# Replacements in a minibinder against a Devosiaceae transglycosylase

The target is a transglycosylase SLT domain-containing protein from Devosiaceae, possibly a single domain of it.

Target sequence: MTPAQRSVVWQNLFIALTRFESNYIPTVSFNETDFDPRLVERNGDPVISRGLLQISIGSANGYMCRIEDAQQLHDPETNLRCAVRIASRWVQRDGVITGGTAGAWRGMARYWSPFRRDDSRNSIMQSVRSSPGC

The site is mostly helical. One stretch runs from Pro3 to Phe20 and leads into a loop bearing Asn23 and Tyr24, while another contributes Glu77, Leu80 and Val84. The 71-residue binder meets this surface with an N-terminal loop and two helices.

Starting binder: MKFFSSKKSKKELKKQLELVKIMEKVLSKKIRKNVKDKKEKKQLLERLSENSDEEEEALEEEIEEEEEEEE

Co-folded model of the target and the binder:
């Protein structure tokens, strides 16, 4: 894969993932604390997944995305920039885009649940393999 | 839990089209910041732009097909 093809792979990968996370809608939110009350931000606020790739502010700042106001995660560029940072950390560390099993997810499966289910993971990876330049 | 059909609606296609443009912008900025070699940087930006243009054209055609079926 050429260096140019790696940029195309990332573009196609996130476009496919975004359909599963938010159906391309940057204003969606999901309150994680409603389904697991143990999930709270450091200050006690609910954990809310926001925007295109459903990122919460606490996890974003743990990845050095430097989000000062949680509403910024509804801005498409801010959300996607942070998503690329999160994915890059785990793909670099693990050497795979996705892998693993429950309790030991690797790559992007560490953060995004569509990679943890066979049907959605296969759909995303098929979209990447069908991309021009691969 | 979300449900997705295999066929995308016109609304979904238009949102996907906007996403292609935004993702190109985000990835272009990352290339400009992190790739030092001027020739490699230019090649990467050109390939990304070409892929984005191809995806946009395909989506625009699909949107036009959906509009024609509505008529």
């Amino acid at each position: 894969m050429t260096p140019a093809q790696r940029s195309v792979v990332w573009q196609n990968l996130f476009i496919a993932l975004t359909r599963f996370e938010s159906n391309y809608i940057p204003t969606v939110s999901f309150n994680e604390t409603d389904f697991d009350p143990r999930l709270v931000e450091r200050n006690g606020d609910p954990v809310i997944s926001r925007g295109l790739l459903q990122i919460s502010i606490g996890s974003a700042n743990g990845y050095m995305c430097r989000i000062e106001d949680a509403q910024q995660l509804h801005d498409p560029e801010t959300n996607l920039r942070c998503a690329v940072r999160i994915a890059s950390r785990w793909v670099q560390r693990d050497g795979v885009i996705t892998g693993g099993t429950a309790g030991a997810w690797r790559g992007m499966a560490r953060y995004w649940s569509p990679f943890r289910r066979d049907d959605s993971r296969n759909s995303i990876m098929q979209s990447v393999r069908s991309s021009p330049g691969c | 839990m979300k449900f997705f059909s295999s066929k995308k609606s016109k609304k979904e296609l238009k949102k996907q089209l906007e996403l292609v443009k935004i993702m190109e912008k985000v990835l272009s900025k990352k290339i400009r910041k992190n790739v030092k070699d001027k020739k490699e940087k230019k090649q990467l930006l050109e390939r990304l732009s070409e892929n984005s243009d191809e995806e946009e054209e395909a989506l625009e055609e699909e949107i036009e097909e959906e509009e024609e079926e509505e008529e």

All structures and binding outcomes here are computed predictions, with nothing measured in an assay. Each trial makes one replacement in the current lead, the best design so far.

## Trial 1: Q16E

Suppose the binder takes on Q16E: what happens to binding?

Predicted binding increases greatly. In the first helix, Gln16 rests against the target's Ile15 and Tyr24. Glutamate keeps both contacts and adds a hydrogen bond to Tyr24, plausibly because its carboxylate is a good acceptor for the tyrosine hydroxyl. Q16E is carried forward.

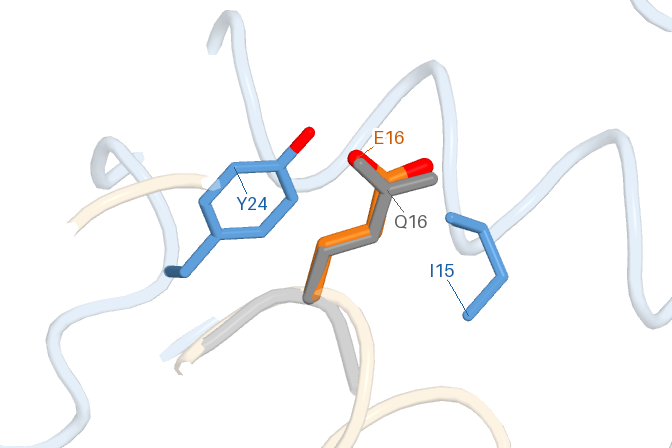
Q16E beside the target's Ile15 and Tyr24, with the old side chain gray, the new one orange and target residues blue. Here and below, any dashes link polar atoms that lie close in one sampled model; the discussion ignores those that don't recur across predictions.

## Trial 2: L44F

What does L44F do to binding?

It weakens predicted binding. Leu44, in the second helix, touches the target's Ala4 and Gln5, whereas phenylalanine lies against Pro3 and Ala4. A rigid ring may fit this helix end less comfortably. Leucine stays.

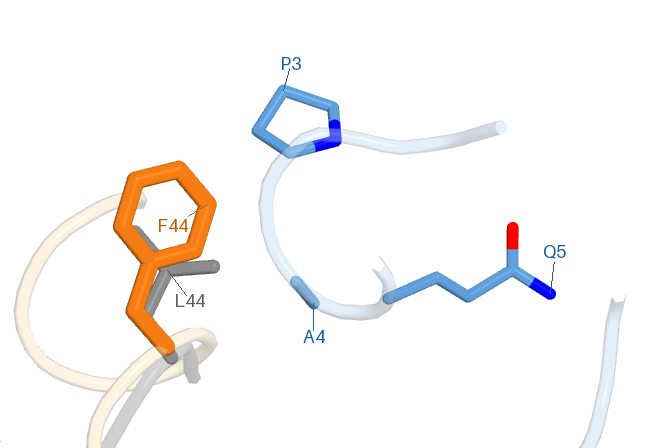
L44F with the target's Pro3, Ala4 and Gln5.

## Trial 3: L48Y

How would binding shift with L48Y?

It would likely weaken sharply. Leu48, a turn further along, sits against the target's Ser7 and Gln11. The tyrosine variant cannot be placed reliably on the target, so crowding by the larger ring is only a guess. The replacement is dropped.

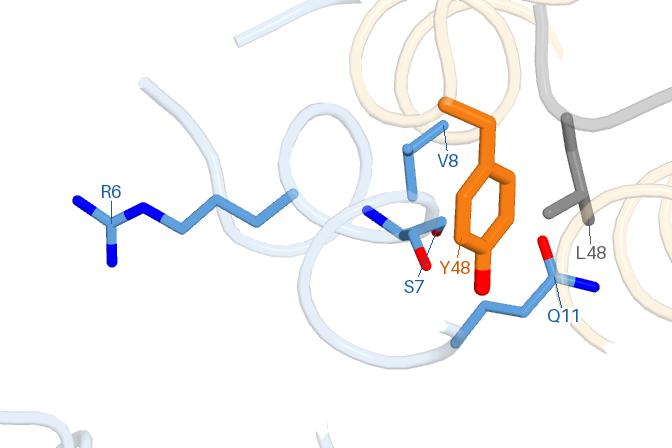
L48Y laid onto the earlier pose, near the target's Ser7, Val8 and Gln11.

## Trial 4: K7L

Would K7L make this binder better or worse?

Much worse, in the prediction. Lys7, in the N-terminal loop, only grazes the target's Arg19, and with leucine the binding pose becomes uncertain. So faint a contact does not explain the loss. Lysine stays.

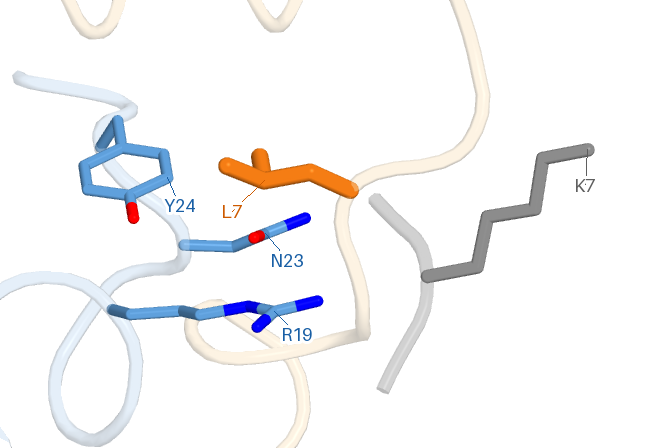
K7L laid onto the earlier pose, near the target's Arg19, Asn23 and Tyr24.

## Trial 5: N51Q

Is N51Q a favourable change for binding?

No, it is predicted to be unfavourable. Asn51, in the second helix, touches the target's Val8 and hydrogen-bonds to Gln11. The longer glutamine keeps both and adds a hydrogen bond to the Val8 backbone, while the binder's Glu40 reaches the target's Pro3. These gains leave the decline unexplained, and the current lead stands.

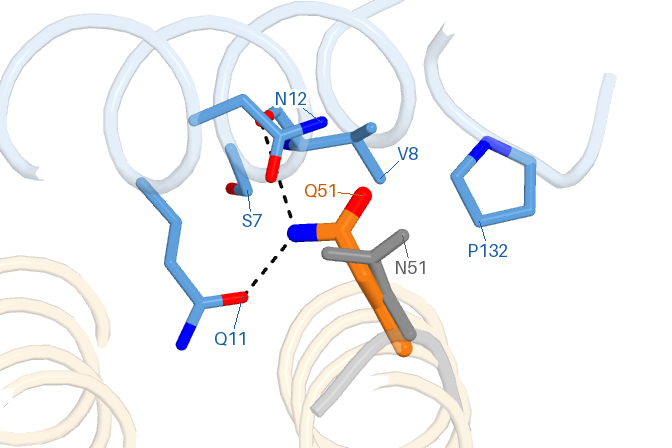
N51Q with the target's Val8, Gln11 and Asn12.

## Trial 6: L19A

If L19A goes in, what happens to binding?

Predicted binding drops steeply. Leu19, in the first helix, nestles among the target's Ile15, Thr18, Tyr24 and Leu80. Alanine only brushes Ile15, Tyr24 and Leu80, and the binder's Glu16 loses its hydrogen bond to Tyr24. A lone methyl group seems too small for this largely hydrophobic patch, and it is not kept.

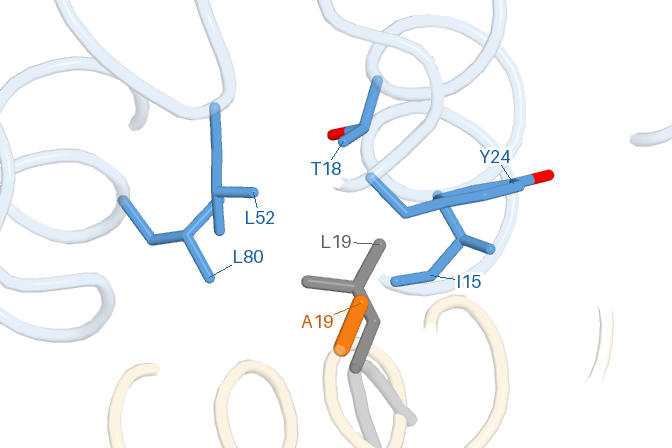
L19A among the target's Ile15, Thr18, Tyr24, Leu52 and Leu80.

## Trial 7: K25L

What does K25L do to binding?

Nothing notable; predicted binding holds steady. Lys25, in the first helix, forms a salt bridge with the target's Glu77, which leucine hardly reaches. The bridge appears dispensable, perhaps because the binder's Lys29 also pairs with Glu77. The current lead is unchanged.

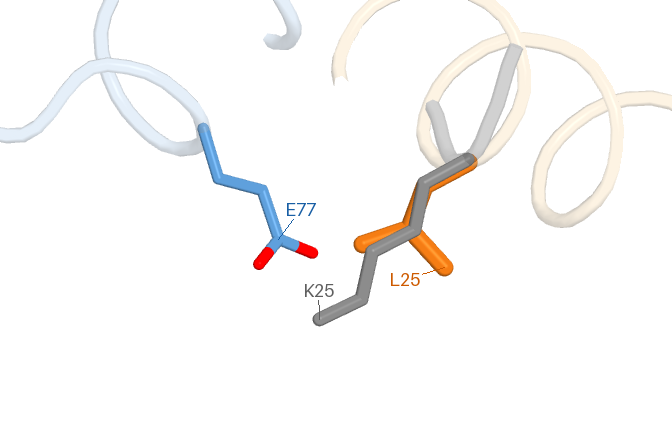
K25L beside the target's Glu77.

## Trial 8: F3Y

How would binding shift with F3Y?

It would likely weaken a great deal. Neither phenylalanine nor tyrosine at this loop position holds a steady contact with the target, yet the binder's pose moves. The contacts offer no explanation, and phenylalanine stays.

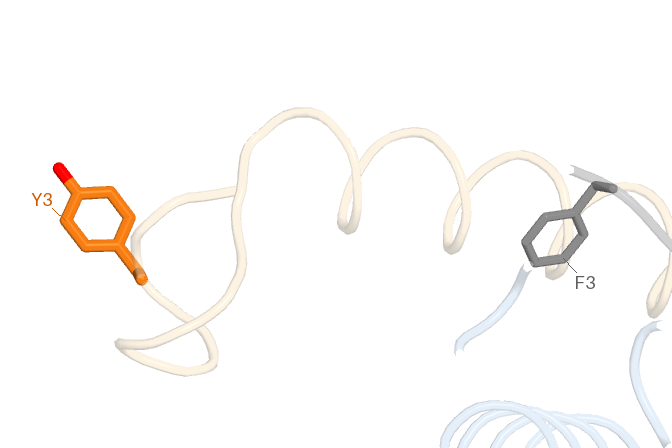
F3Y with the old binder laid onto the new pose and no target residue close enough to draw.

## Trial 9: E16D

Would E16D make this binder better or worse?

Far worse, as modelled. Glu16 lies against the target's Ile15 and Tyr24 and hydrogen-bonds to the latter, while the aspartate variant finds no dependable pose. Aspartate has the same charge but is one carbon shorter and less suited to helices, so reach or helix stability may matter. Glutamate stays.

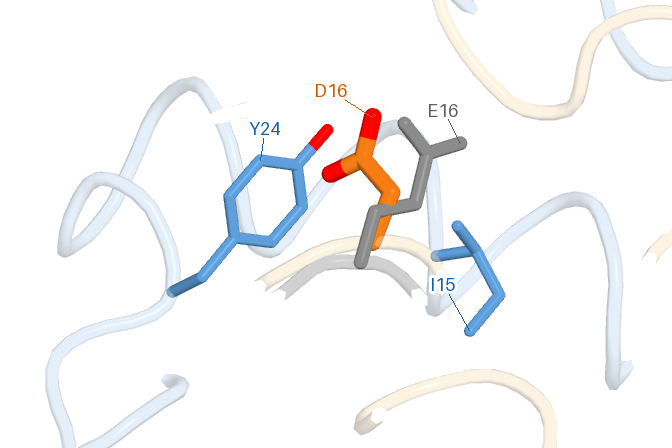
E16D laid onto the earlier pose, beside the target's Ile15 and Tyr24.

## Trial 10: M23I

Is M23I a favourable change for binding?

No, it is predicted to be strongly unfavourable. Met23, midway along the first helix, fits against the target's Gln11, Phe14 and Leu80. Isoleucine keeps these and adds Ile15, and the binder's Lys30 gains a hydrogen bond to the target's Ser88. However, the backbone hydrogen bond between the binder's Val20 and the target's Gln11 disappears. Branching close to the backbone may disturb a fit that flexible methionine allows, and methionine stays.

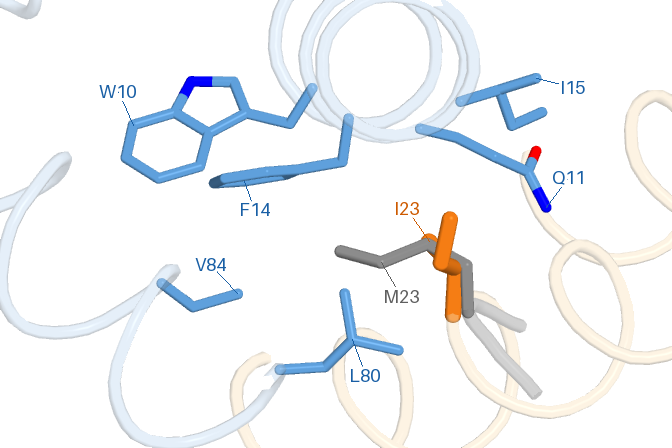
M23I among the target's Gln11, Phe14, Ile15 and Leu80.

## Trial 11: K8L

With K8L introduced, what happens to binding?

Predicted binding decreases sharply. The loop's Lys8 lies against the target's Arg19 despite their like charges. Leucine would remove that repulsion, yet the variant has no trustworthy pose. The contacts do not say why, and the replacement is discarded.

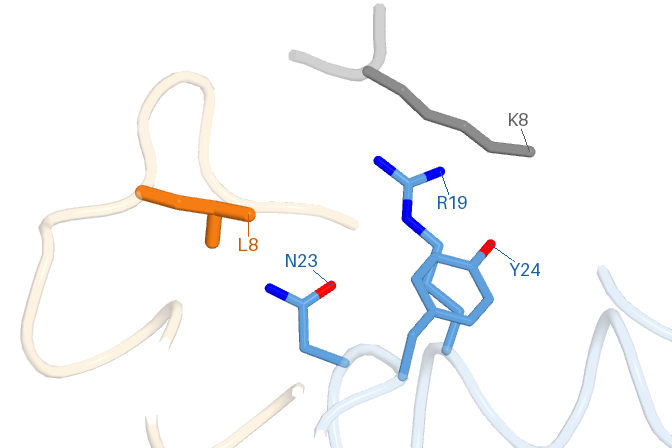
K8L laid onto the earlier pose, near the target's Arg19, Asn23 and Tyr24.

## Trial 12: L19V

What does L19V do to binding?

It strengthens predicted binding. Where leucine touches the target's Ile15, Thr18, Tyr24 and Leu80, valine settles against Tyr24 and Leu52. Taken with the alanine result, this suggests the patch needs some hydrophobic bulk but suits a compact, branched shape. L19V joins Q16E in the current lead.

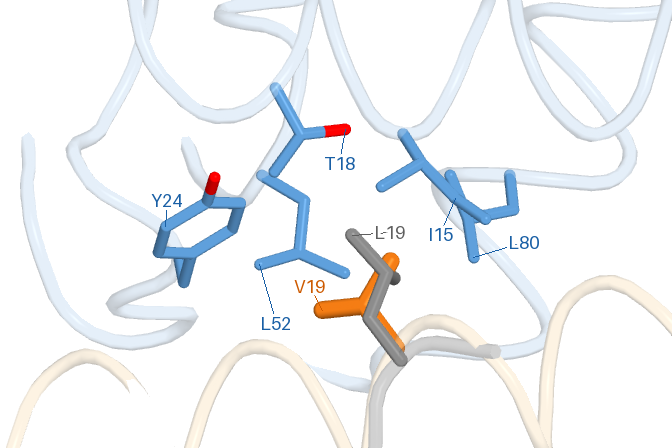
L19V among the target's Ile15, Thr18, Tyr24, Leu52 and Leu80.

## Trial 13: E16D

How would binding shift with E16D, now that Val19 is present?

It would likely weaken sharply again. Aspartate leaves the pose uncertain, whereas Glu16 touches the target's Ile15 and hydrogen-bonds to Tyr24. The repeat supports the inference that charge alone is insufficient here. Glutamate remains.

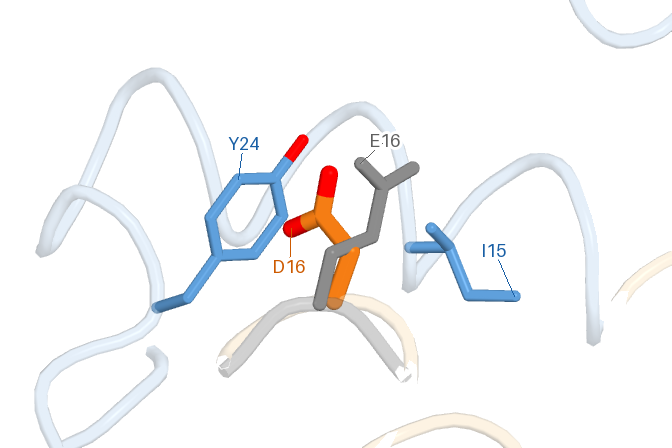
E16D laid onto the earlier pose, next to the target's Ile15 and Tyr24.

## Trial 14: K7N

Would K7N make this binder better or worse?

Worse, by prediction. Neither side chain touches the target steadily, but with asparagine the binder's Ser5 loses its backbone hydrogen bond to the target's Arg19. Since both a hydrophobic and a polar replacement do harm, Lys7 may act indirectly on the loop's shape. It is retained.

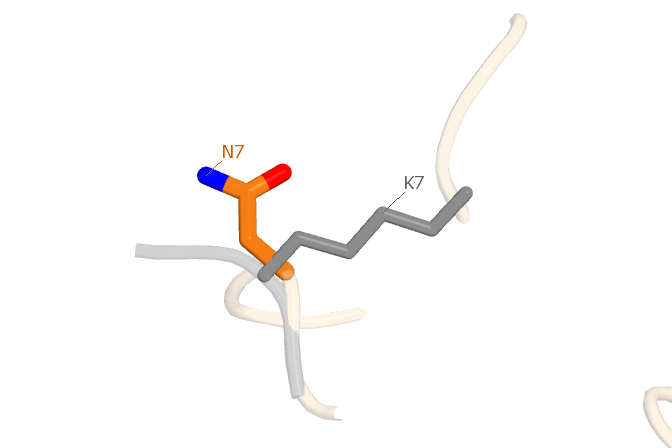
K7N, with no target residue close enough to draw.

## Trial 15: F3Y

Is F3Y a favourable change in the Val19 design?

It is predicted to be neutral. Phe3 skims the target's Phe20, tyrosine rests more fully against it, and the binder's Val19 picks up the target's Thr18. The same replacement did great harm earlier, so its effect may depend on the background. The current lead stands.

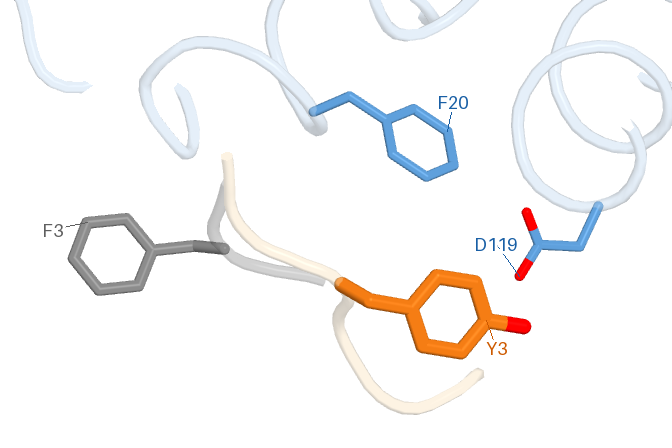
F3Y near the target's Phe20 and Asp119, with the old binder laid onto the new pose.

## Trial 16: R47G

Suppose R47G is introduced: what happens to binding?

Predicted binding increases. Arg47, in the second helix, only brushes the target's Ala4 and Val8, and glycine just as lightly meets Ala4, Ser7 and Val8. Elsewhere, the binder's Glu40 gains a salt bridge with the target's Arg6, its Val19 meets Thr18 and its Leu27 meets Val84, although its Glu16 leaves Ile15. Removing a long, positive side chain may let the helices settle better. R47G is carried forward.

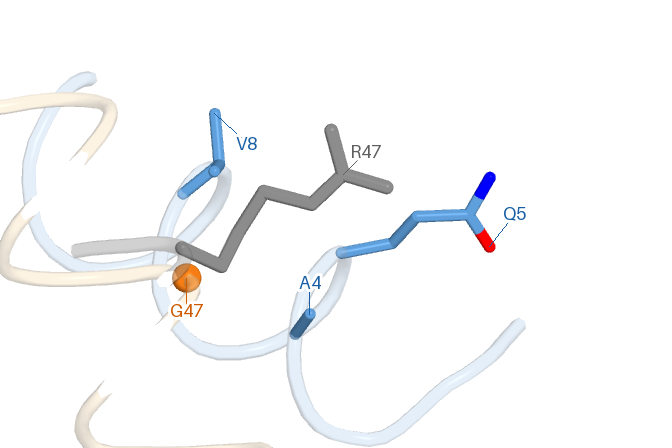
R47G near the target's Ala4, Gln5 and Val8.

## Trial 17: L48Y

What does L48Y do to binding next to Gly47?

It weakens predicted binding. Leucine touches the target's Gln11, and tyrosine reaches Ser7 as well, but the binder's Val20 loses its backbone hydrogen bond to Gln11. As with M23I, a changed shape beside Gln11 may upset that bond. Leucine stays.

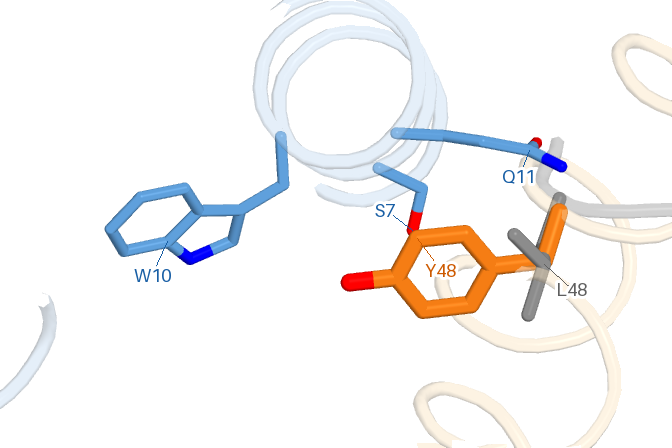
L48Y with the target's Ser7, Trp10 and Gln11.

## Trial 18: K15R

How would binding shift with K15R?

It would probably not shift. Lys15, in the first helix, leans on the target's Tyr24. Arginine adds contact with Ile25 and a hydrogen bond to the Asn23 backbone, while the binder's Glu12 trades its hydrogen bond to Asn23 for contact with Tyr24. Gains and losses seem to cancel, and lysine stays.

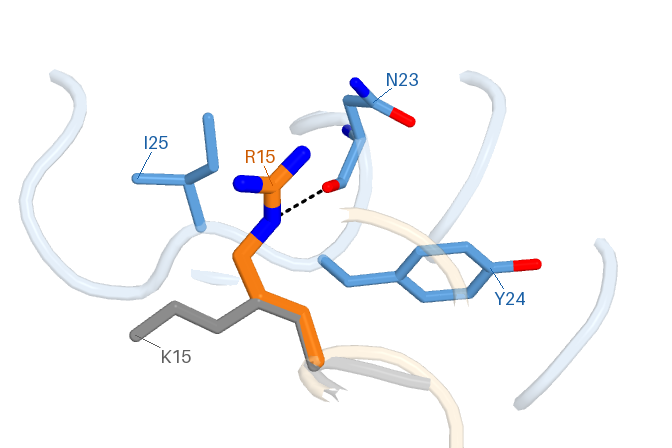
K15R with the target's Asn23, Tyr24 and Ile25.

## Trial 19: L44M

Would L44M make this binder better or worse?

Neither, in the prediction. Leu44 now touches the target's Pro3 and shares a backbone hydrogen bond with Ser7. Methionine preserves both and lies against Ser7 too. A flexible chain seems tolerated where phenylalanine's ring was not, but it is not carried forward.

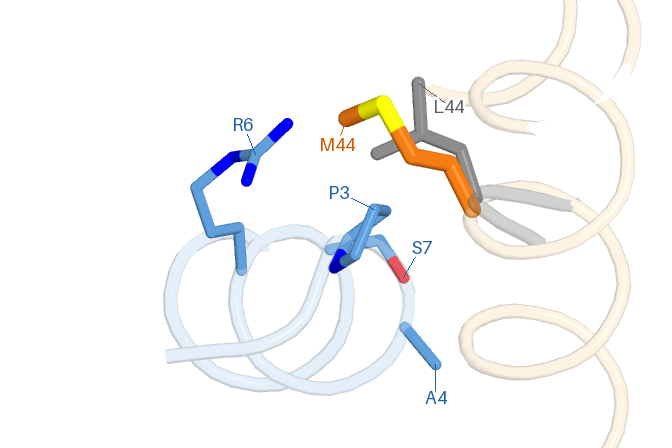
L44M with the target's Pro3, Ala4, Arg6 and Ser7.

## The final design

The best design carries Q16E, L19V and R47G. It is predicted to bind far better than the starting binder, with a confidently modelled interface.

Final binder: MKFFSSKKSKKELKKELEVVKIMEKVLSKKIRKNVKDKKEKKQLLEGLSENSDEEEEALEEEIEEEEEEEE

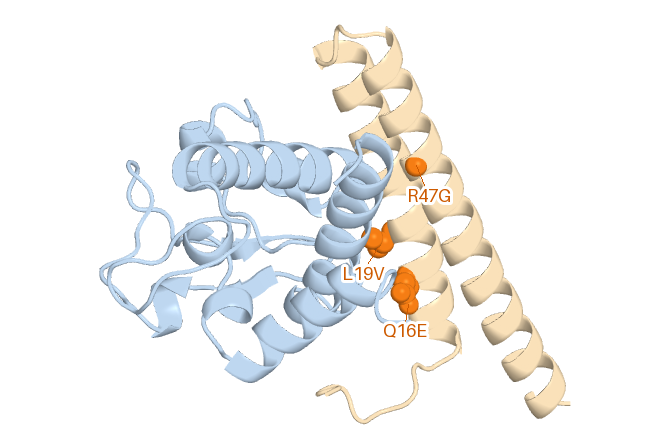
The final complex, with the target pale blue, the binder pale orange and the side chains that differ from the start as orange spheres.

## What this target wants from a binder

The predictions favour a first helix that lays hydrophobic side chains along the target. Compact valine suits binder position 19, facing the target's Thr18, Tyr24 and Leu52, and flexible methionine suits position 23, facing Gln11, Phe14 and Leu80. The binder's Ile22, Val26 and Leu27 extend this face, though they are untested. Glutamate is preferred at position 16 beside the target's Tyr24, although the final model retains their contact without the hydrogen bond.

The target's Gln11 is the polar hub, hydrogen-bonding with the binder's Val20 backbone, Asn51 and Ser52. Nearby, the predictions favour glycine at binder position 47, leucine at 48 and asparagine at 51. Positions 15, 25 and 44 tolerate arginine, leucine and methionine respectively.

The predictions argue against aspartate at 16, alanine at 19, isoleucine at 23, the aromatic rings tried at 44 and 48, and glutamine at 51. They also favour leaving the N-terminal loop alone, especially Lys7 and Lys8, however slight or awkward their contacts look.